# An antibody Fv against a bacterial reactive intermediate/imine deaminase

Target, a bacterial reactive intermediate/imine deaminase: MTPPKIILVPDLPTANPTYNHAVRLGDTIYVSGQIGIDPTTGELVSGGQIAEYQQALRNLETILQAAGSSLQRVVKTTIYMTDVSQLPALNRIYAGFFPLAPPAKTGVEVSRLAVGAKIEIEAIAAAGE

Starting Fv, numbered sequentially along each chain (H: marks heavy, L: light, and unprefixed residues are the target's): VH: EVQLVESGGGLVQPKGSLKLSCAASGFSLKAWEMNWVRQAPGKGLEWVARIYAKSFGYVTYYADSVKDRFTISRDDSQSMLYLQMNNLKTEDTAMYYCVRGPFLYWGQGTSVTVSS VL: DIQMTQSPASLSASVGETVTITCRASGNINNNLAWFQQKQGKSPQLLVYNAEILADGVPSRFSGSGSGTQYSLKINSLQPEDFGSYYCQHIDIYSTTFGGGTKLEIK

Predicted complex (target, then binder):
Amino acid sequence: MTPPKIILVPDLPTANPTYNHAVRLGDTIYVSGQIGIDPTTGELVSGGQIAEYQQALRNLETILQAAGSSLQRVVKTTIYMTDVSQLPALNRIYAGFFPLAPPAKTGVEVSRLAVGAKIEIEAIAAAGE
Amino acid sequence: EVQLVESGGGLVQPKGSLKLSCAASGFSLKAWEMNWVRQAPGKGLEWVARIYAKSFGYVTYYADSVKDRFTISRDDSQSMLYLQMNNLKTEDTAMYYCVRGPFLYWGQGTSVTVSS
Amino acid sequence: DIQMTQSPASLSASVGETVTITCRASGNINNNLAWFQQKQGKSPQLLVYNAEILADGVPSRFSGSGSGTQYSLKINSLQPEDFGSYYCQHIDIYSTTFGGGTKLEIK
């Protein structure tokens, strides 16, 4: 049985040790839900759900790079949004990060997210070679 | 650019006290866990202490060799990390490094010599 | 508490050779292992994290590998600037543990 591998991410804050940004099991990487925290300020970016989504997707990419993977290796995303009426605009942002072979996707509206975030994305990715 | 600059080292007698400072710039200190690591002359690296961010209640942990003698603290508003060292022993003689978790950025260190 | 046993304690090699340094953990550390280089009179610098990921700016002649309790740092085609000390490191919530170090001398 392959043991899990912890993925530390030197360029993202590690201020809360109750979770890891990612864990690898075999050839699969599980990425913790990302919110629109600007890693340089430690705060949610301004601009609401749209701006937060862009930052969360950039944070996801940073985590995947630290795991030796990439956005192109993502196989599943789950998006937790607080305003589903913005889905057409959110889809356009998402398409910019997954332009060619997008992963399987779930989107759902939720009442609240931690830290007052307006959107959160988690992902499952294939490990790199 | 991320910078960590230690100060406050020097010569001190056994059983004395010393307070080290680390000035952080180029990043928001409040978001990061911080550490002190030391290295005795000619010896390996030894982790000394860690302080977590406010989101984990500023919890601290210490190596057994310094527990109850050293206190790590931080002032996020001034971007400062501290190490209060009490009841110093000759084996505390070392270069002391301020380090951002998970250990990508290190300061240049400040030297502490505990000698009669 | 996880203990880190690093070997060898010292190593001499010629420019152009390939060397391997090993680190054994007393229990499974799930690839939560880093390698550091320290040149004389300087602060340590991160080479490898997550057991196998090179830090930015680290030459590709460095590589990390391993899983479970056994980990290695490999330096291909050794260069004069590679001499110094090397440390493995494991981090958990409560503490950080460094290996005892390896002093690499160039013949």
């Amino acid at each position: 049985m392959t043991p899990p591998k912890i993925i530390l991410v030197p360029d993202l804050p590690t201020a809360n040790p109750t979770y890891n940004h990612a864990v690898r099991l075999g050839d699969t990487i599980y990425v913790s839900g990302q919110i629109g925290i600007d890693p340089t300020t430690g705060e949610l970016v301004s601009g609401g759900q749209i701006a937060e989504y862009q930052q969360a997707l950039r944070n996801l990419e940073t985590i995947l790079q630290a795991a030796g993977s990439s956005l192109q290796r993502v196989v599943k995303t789950t998006i937790y949004m607080t305003d589903v009426s913005q889905l057409p605009a959110l889809n356009r942002i998402y398409a910019g990060f997954f332009p060619l072979a997008p992963p399987a996707k779930t989107g759902v509206e939720v009442s609240r997210l931690a830290v007052g975030a307006k959107i959160e994305i988690e992902a499952i990715a294939a490990a790199g070679e | 650019e991320v910078q960590l600059v230690e100060s406050g080292g020097g010569l001190v007698q056994p059983k004395g006290s010393l307070k080290l400072s680390c000035a952080a710039s180029g990043f928001s200190l409040k978001a990061w866990e911080m550490n002190w690591v030391r290295q005795a002359p000619g010896k390996g690296l030894e982790w000394v202490a860690r302080i977590y961010a406010k989101s984990f209640g500023y919890v601290t942990y210490y190596a057994d060799s310094v527990k109850d003698r050293f206190t790590i603290s931080r002032d996020d508003s001034q971007s400062m990390l501290y190490l209060q060292m009490n009841n110093l022993k000759t084996e505390d003689t070392a270069m002391y490094y301020c380090v951002r978790g998970p250990f990508l950025y290190w300061g240049q260190g400040t030297s502490v010599t505990v000698s009669s | 508490d996880i203990q880190m046993t690093q070997s060898p304690a010292s190593l001499s090699a010629s420019v152009g050779e390939t060397v391997t340094i090993t680190c054994r953990a007393s229990g499974n550390i799930n690839n939560n292992l880093a390698w550091f280089q320290q040149k004389q009179g300087k602060s340590p610098q991160l080479l490898v994290y997550n057991a196998e990921i090179l830090a930015d700016g680290v030459p590709s002649r460095f590589s990390g590998s391993g899983s479970g309790t056994q980990y290695s740092l490999k330096i291909n085609s050794l260069q004069p600037e590679d001499f110094g000390s090397y440390y493995c490191q494991h981090i958990d919530i409560y503490s950080t543990t460094f290996g005892g170090g390896t002093k690499l001398e160039i013949k």

Nothing was measured in a laboratory: every structure and outcome here is a computed prediction.

## The heavy-chain loops

The first variant changed H:serine 28 to arginine and H:glycine 101 to methionine. Its predicted binding outlook, compared with the starting design, was negative. H:Ser28, in CDR-H1, had hydrogen-bonded to the backbones of Thr40 and Thr41, while H:Gly101, in CDR-H3, grazed Thr14. The variant could not be placed confidently on the target, so no new contacts explained the result. Either larger side chain may have caused crowding.

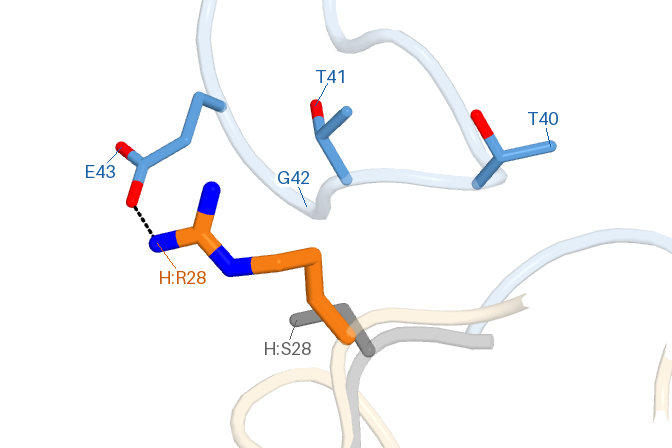
H:serine 28 to arginine near Thr40, Thr41 and Glu43, with the old side chain gray, the new one orange and target residues blue. In every panel, a dashed line is a polar contact in that particular model; only those that persist from model to model count as bonds in the text.

The predicted effect of changing H:glutamate 33 to glutamine was neutral. This CDR-H1 residue lost its hydrogen bond to Thr14 and only brushed Thr14 and Ala15, while L:Glu52 lost a salt bridge with Arg24. Neither interaction seemed essential.

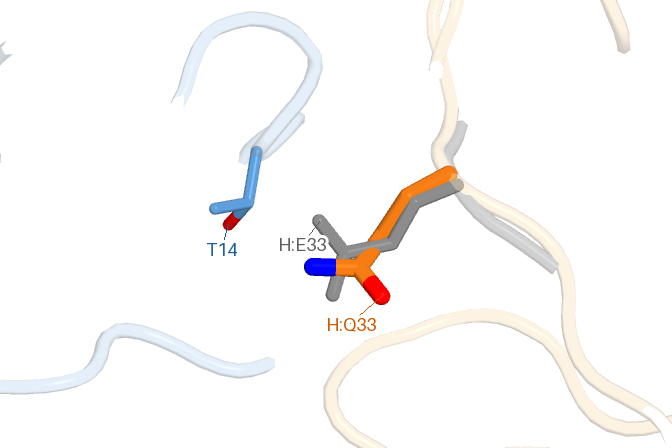
H:glutamate 33 to glutamine beside Thr14.

Relative to the running best, changing H:tyrosine 52 to tryptophan gave a better predicted binder. In CDR-H2, the tyrosine had rested on Pro17; tryptophan reached Ala15 too. H:Glu33 also packed against Thr14, and H:Ser55 gained a hydrogen bond to the Ala15 backbone. The broader ring probably covered this target loop more fully. This variant became the running best.

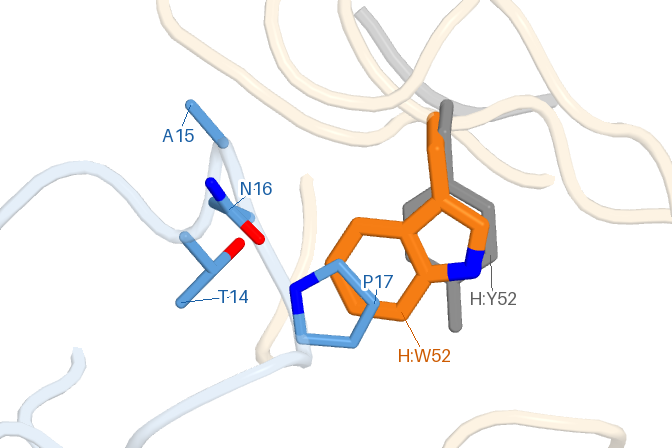
H:tyrosine 52 to tryptophan alongside Thr14, Ala15, Asn16 and Pro17.

Changing H:serine 28 to alanine and L:isoleucine 53 to glutamate left the predicted binding outlook neutral. Alanine lost the hydrogen bond to Thr41 but kept its packing there and the backbone bond to Thr40, suggesting that the hydroxyl was dispensable. In CDR-L2, glutamate gave up isoleucine's packing on Ala66 and merely skimmed Gln65 through Gly68. Neither change was kept.

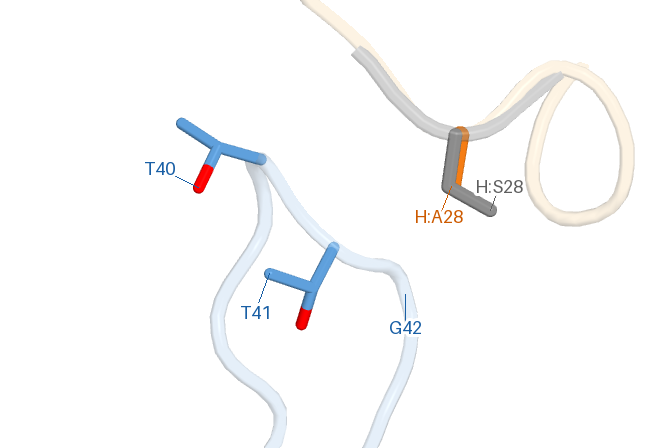
H:serine 28 to alanine near Thr40, Thr41 and Gly42.

Changing H:serine 28 to aspartate and H:phenylalanine 56 to isoleucine reduced predicted binding against the running best. Aspartate lost the bonds to Thr40 and Thr41 and brought a negative charge near Glu43. In CDR-H2, isoleucine contacted Asn16 and Pro17 where phenylalanine had covered Pro17 and Thr18, and H:Ser55 lost its bond to Ala15. Repulsion, the missing ring or both could have been responsible.

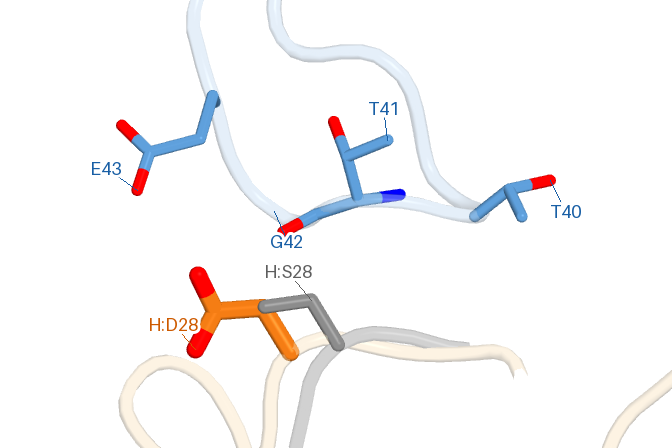
H:serine 28 to aspartate near Thr40, Thr41 and Glu43.

Changing H:serine 28 to glutamine and H:alanine 53 to isoleucine gave an equivalent predicted binder. Glutamine kept the Thr40 backbone bond and Thr41 packing, so a longer side chain could fit here. Isoleucine contacted Thr14 instead of Ala15. New backbone bonds formed with Thr14 and Asn16, but H:Trp52 and H:Ser55 let go of Ala15, and H:Phe56 of Thr18. Gains and losses apparently balanced, and the running best stood.

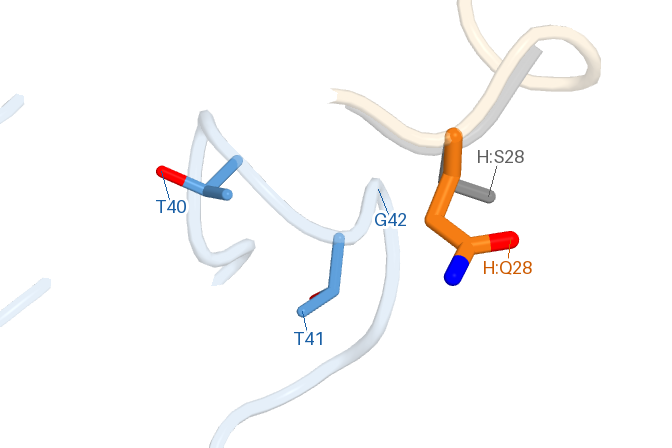
H:serine 28 to glutamine near Thr40, Thr41 and Gly42.

## The light-chain loops and CDR-H1

With L:asparagine 31 changed to glutamate and L:isoleucine 53 to arginine, the predicted binding outlook was positive. In CDR-L1, glutamate kept asparagine's packing on Lys5 and added a salt bridge to it. Arginine traded packing on Ala66 for Gly68, hydrogen-bonded to the Gln65 backbone and formed a salt bridge with Glu129. Backbone bonds also appeared from L:Asn50 to Lys5 and from H:Glu33 to Thr14. Complementary charges plausibly helped, though neither change was tested alone. Both were carried forward.

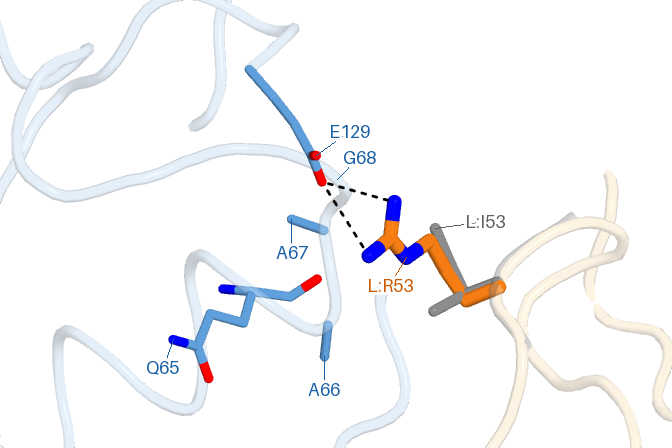
L:isoleucine 53 to arginine near Gln65, Ala66, Gly68 and Glu129.

Changing H:serine 28 to glycine and L:isoleucine 93 to proline improved predicted binding over the running best. Glycine kept only the backbone bond to Thr40, and proline, in CDR-L3, lay against Pro17 as isoleucine had. The contacts did not explain the gain, although glycine's flexibility or proline's rigidity may have suited its loop. Both entered the running best.

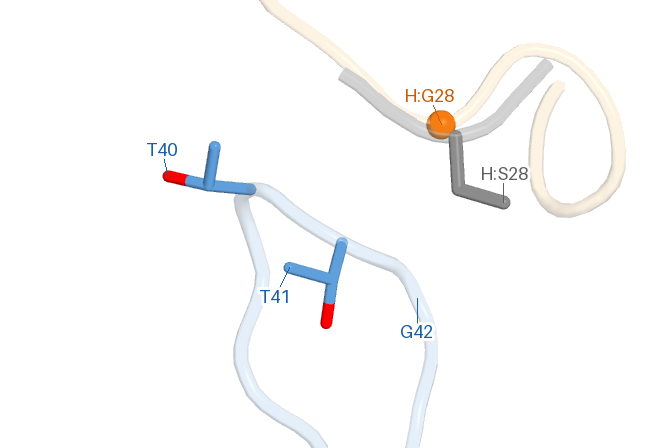
H:serine 28 to glycine near Thr40, Thr41 and Gly42.

Relative to that design, changing H:lysine 30 to glycine gave an equivalent predicted binder. The lysine's packing and salt bridge with Glu43 vanished, while neighbouring H:Ala31 picked up Gly42. Exposed salt bridges often contribute little because water competes for the charges, which may have applied here. Lysine stayed.

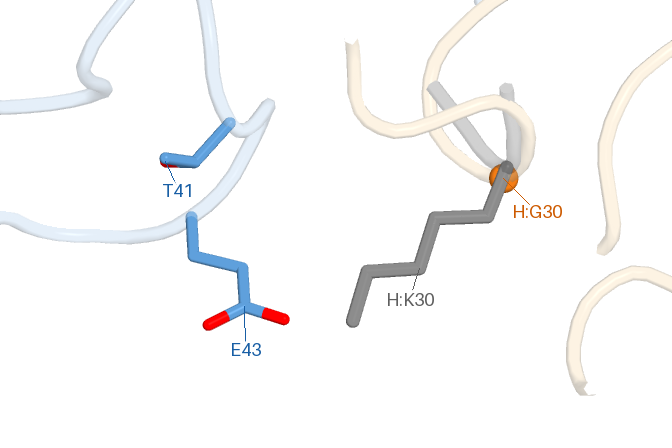
H:lysine 30 to glycine near Thr41 and Glu43.

## CDR-H3 and the interface rim

For H:leucine 104 to glutamine, the predicted binding outlook was neutral. Either side chain lay against Pro10, so this CDR-H3 contact apparently did not require a hydrophobic residue. H:Gly101 lost a backbone bond to Thr14, and the change was not adopted.

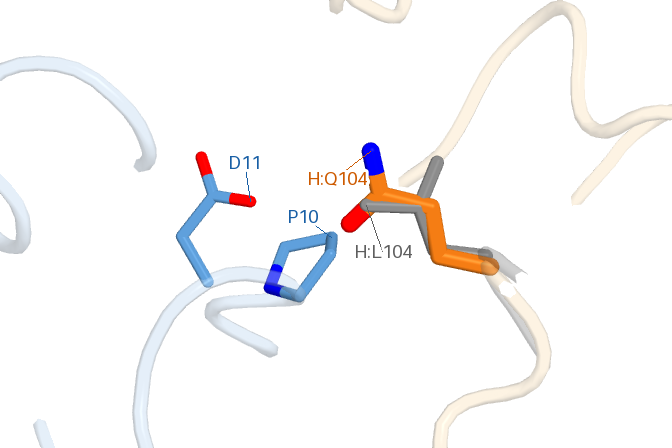
H:leucine 104 to glutamine beside Pro10 and Asp11.

The predicted effect of changing L:glutamate 52 to aspartate was also neutral. The glutamate, in CDR-L2, now paired with Lys5, which the shorter aspartate scarcely reached. The H:Gly101 bond to Thr14 was again lost. L:Glu31 may have been a sufficient partner for Lys5, and the running best stood.

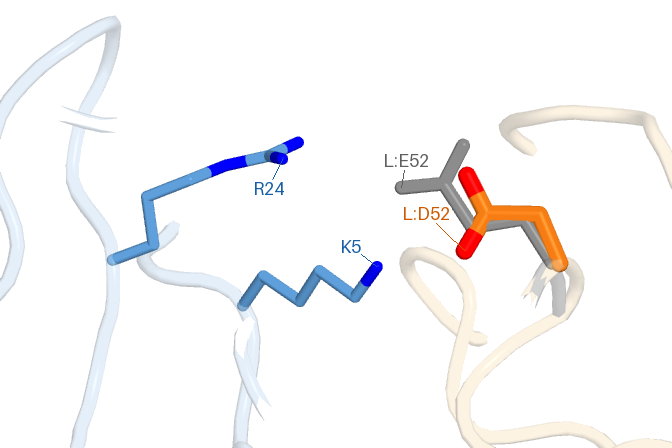
L:glutamate 52 to aspartate near Lys5 and Arg24.

Changing H:glycine 26 to asparagine gave a predicted binder equivalent to the running best. Both residues only grazed Thr40, suggesting that this end of CDR-H1 lay too far out to matter much. Glycine was retained.

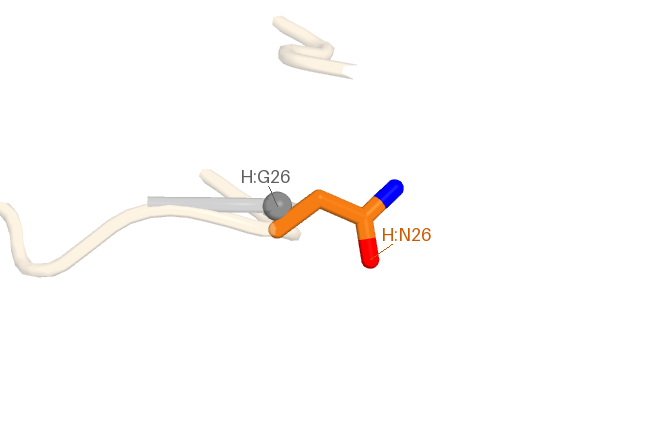
H:glycine 26 to asparagine, with no target residue near enough to be drawn.

## Along the target's Leu8 to Thr18 stretch

With H:tryptophan 32 changed to serine and H:proline 102 to tryptophan, the predicted binding outlook was strongly negative. H:Trp32 had covered Asp11, Leu12 and Pro13, whereas serine hardly touched the target. The new CDR-H3 tryptophan contacted Leu8 and hydrogen-bonded to Thr14 but lost proline's packing on Pro10. The bonds from H:Ser55 to Ala15 and H:Gly101 to Thr14 also disappeared. Lost aromatic coverage, added bulk or both may have unsettled the fit, and the pair was discarded.

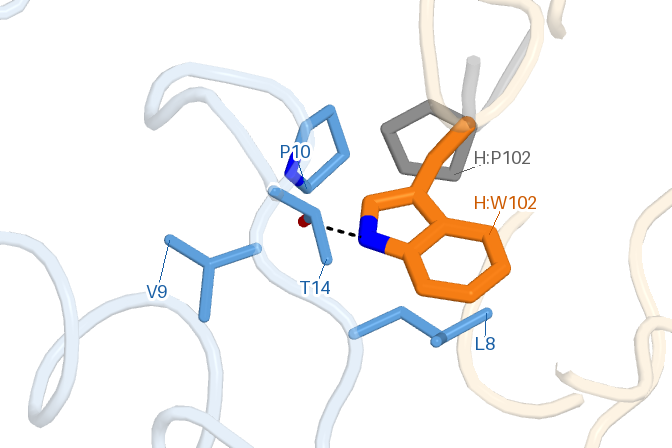
H:proline 102 to tryptophan near Leu8, Pro10 and Thr14.

Changing H:tryptophan 52 to isoleucine and L:glutamate 31 to tyrosine greatly reduced predicted binding against the running best. Tryptophan had by now spanned Thr14 through Pro17; isoleucine only brushed Asn16. Backbone bonds from H:Ala31 to Ala15 and H:Glu33 to Thr14 were lost, as was H:Ala53's packing. Tyrosine still touched Lys5 but could not form the salt bridge. The result fitted the earlier preference for a broad ring at H:52, though the lost charge may have contributed. Neither change was kept.

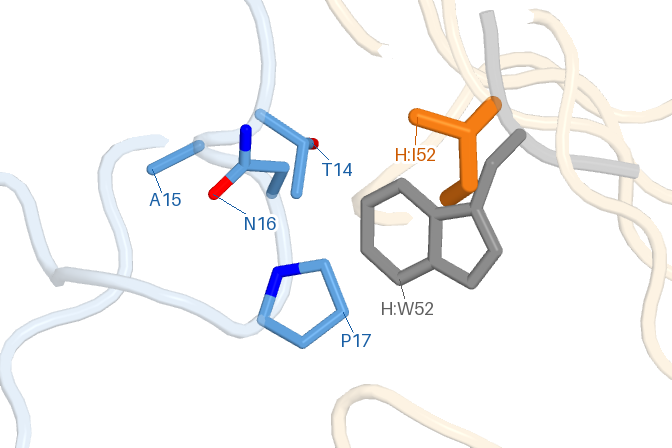
H:tryptophan 52 to isoleucine alongside Thr14, Ala15, Asn16 and Pro17.

## What this target wants from a binder

The overall best design carried H:Gly28, H:Trp52, L:Glu31, L:Arg53 and L:Pro93. It was predicted to bind far better than the start, with a confidently modelled interface.

Its sequence: VH: EVQLVESGGGLVQPKGSLKLSCAASGFGLKAWEMNWVRQAPGKGLEWVARIWAKSFGYVTYYADSVKDRFTISRDDSQSMLYLQMNNLKTEDTAMYYCVRGPFLYWGQGTSVTVSS VL: DIQMTQSPASLSASVGETVTITCRASGNINENLAWFQQKQGKSPQLLVYNAERLADGVPSRFSGSGSGTQYSLKINSLQPEDFGSYYCQHIDPYSTTFGGGTKLEIK

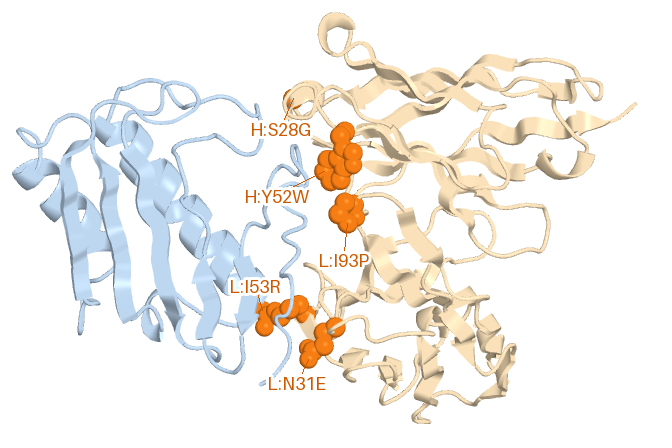
The whole final complex, with the target pale blue, the binder pale orange and side chains differing from the start as orange spheres.

The predictions favored broad aromatic coverage of the target's Pro10 to Thr18 loop. Tryptophan at H:52 had the clearest support, as the only improvement isolated by a single change. H:Trp32, H:Phe56 and compact H:Pro102 also appeared worth keeping, though each was replaced only in a paired change.

On the light chain, the predictions favored an acid at L:31 facing Lys5 together with arginine at L:53 by the Gln65 backbone. Arginine's bridge to Glu129 was absent from the final model, making it a less certain benefit. Glycine at H:28, keeping its backbone bond to Thr40, was favored jointly with proline at L:93. H:26, H:30, H:33, H:104 and L:52 tolerated the substitutions tried.

The combinations to avoid, on these predictions, were those that stripped rings from the central loop contacts, added bulk at H:101 or H:102, or put a charged side chain at H:28.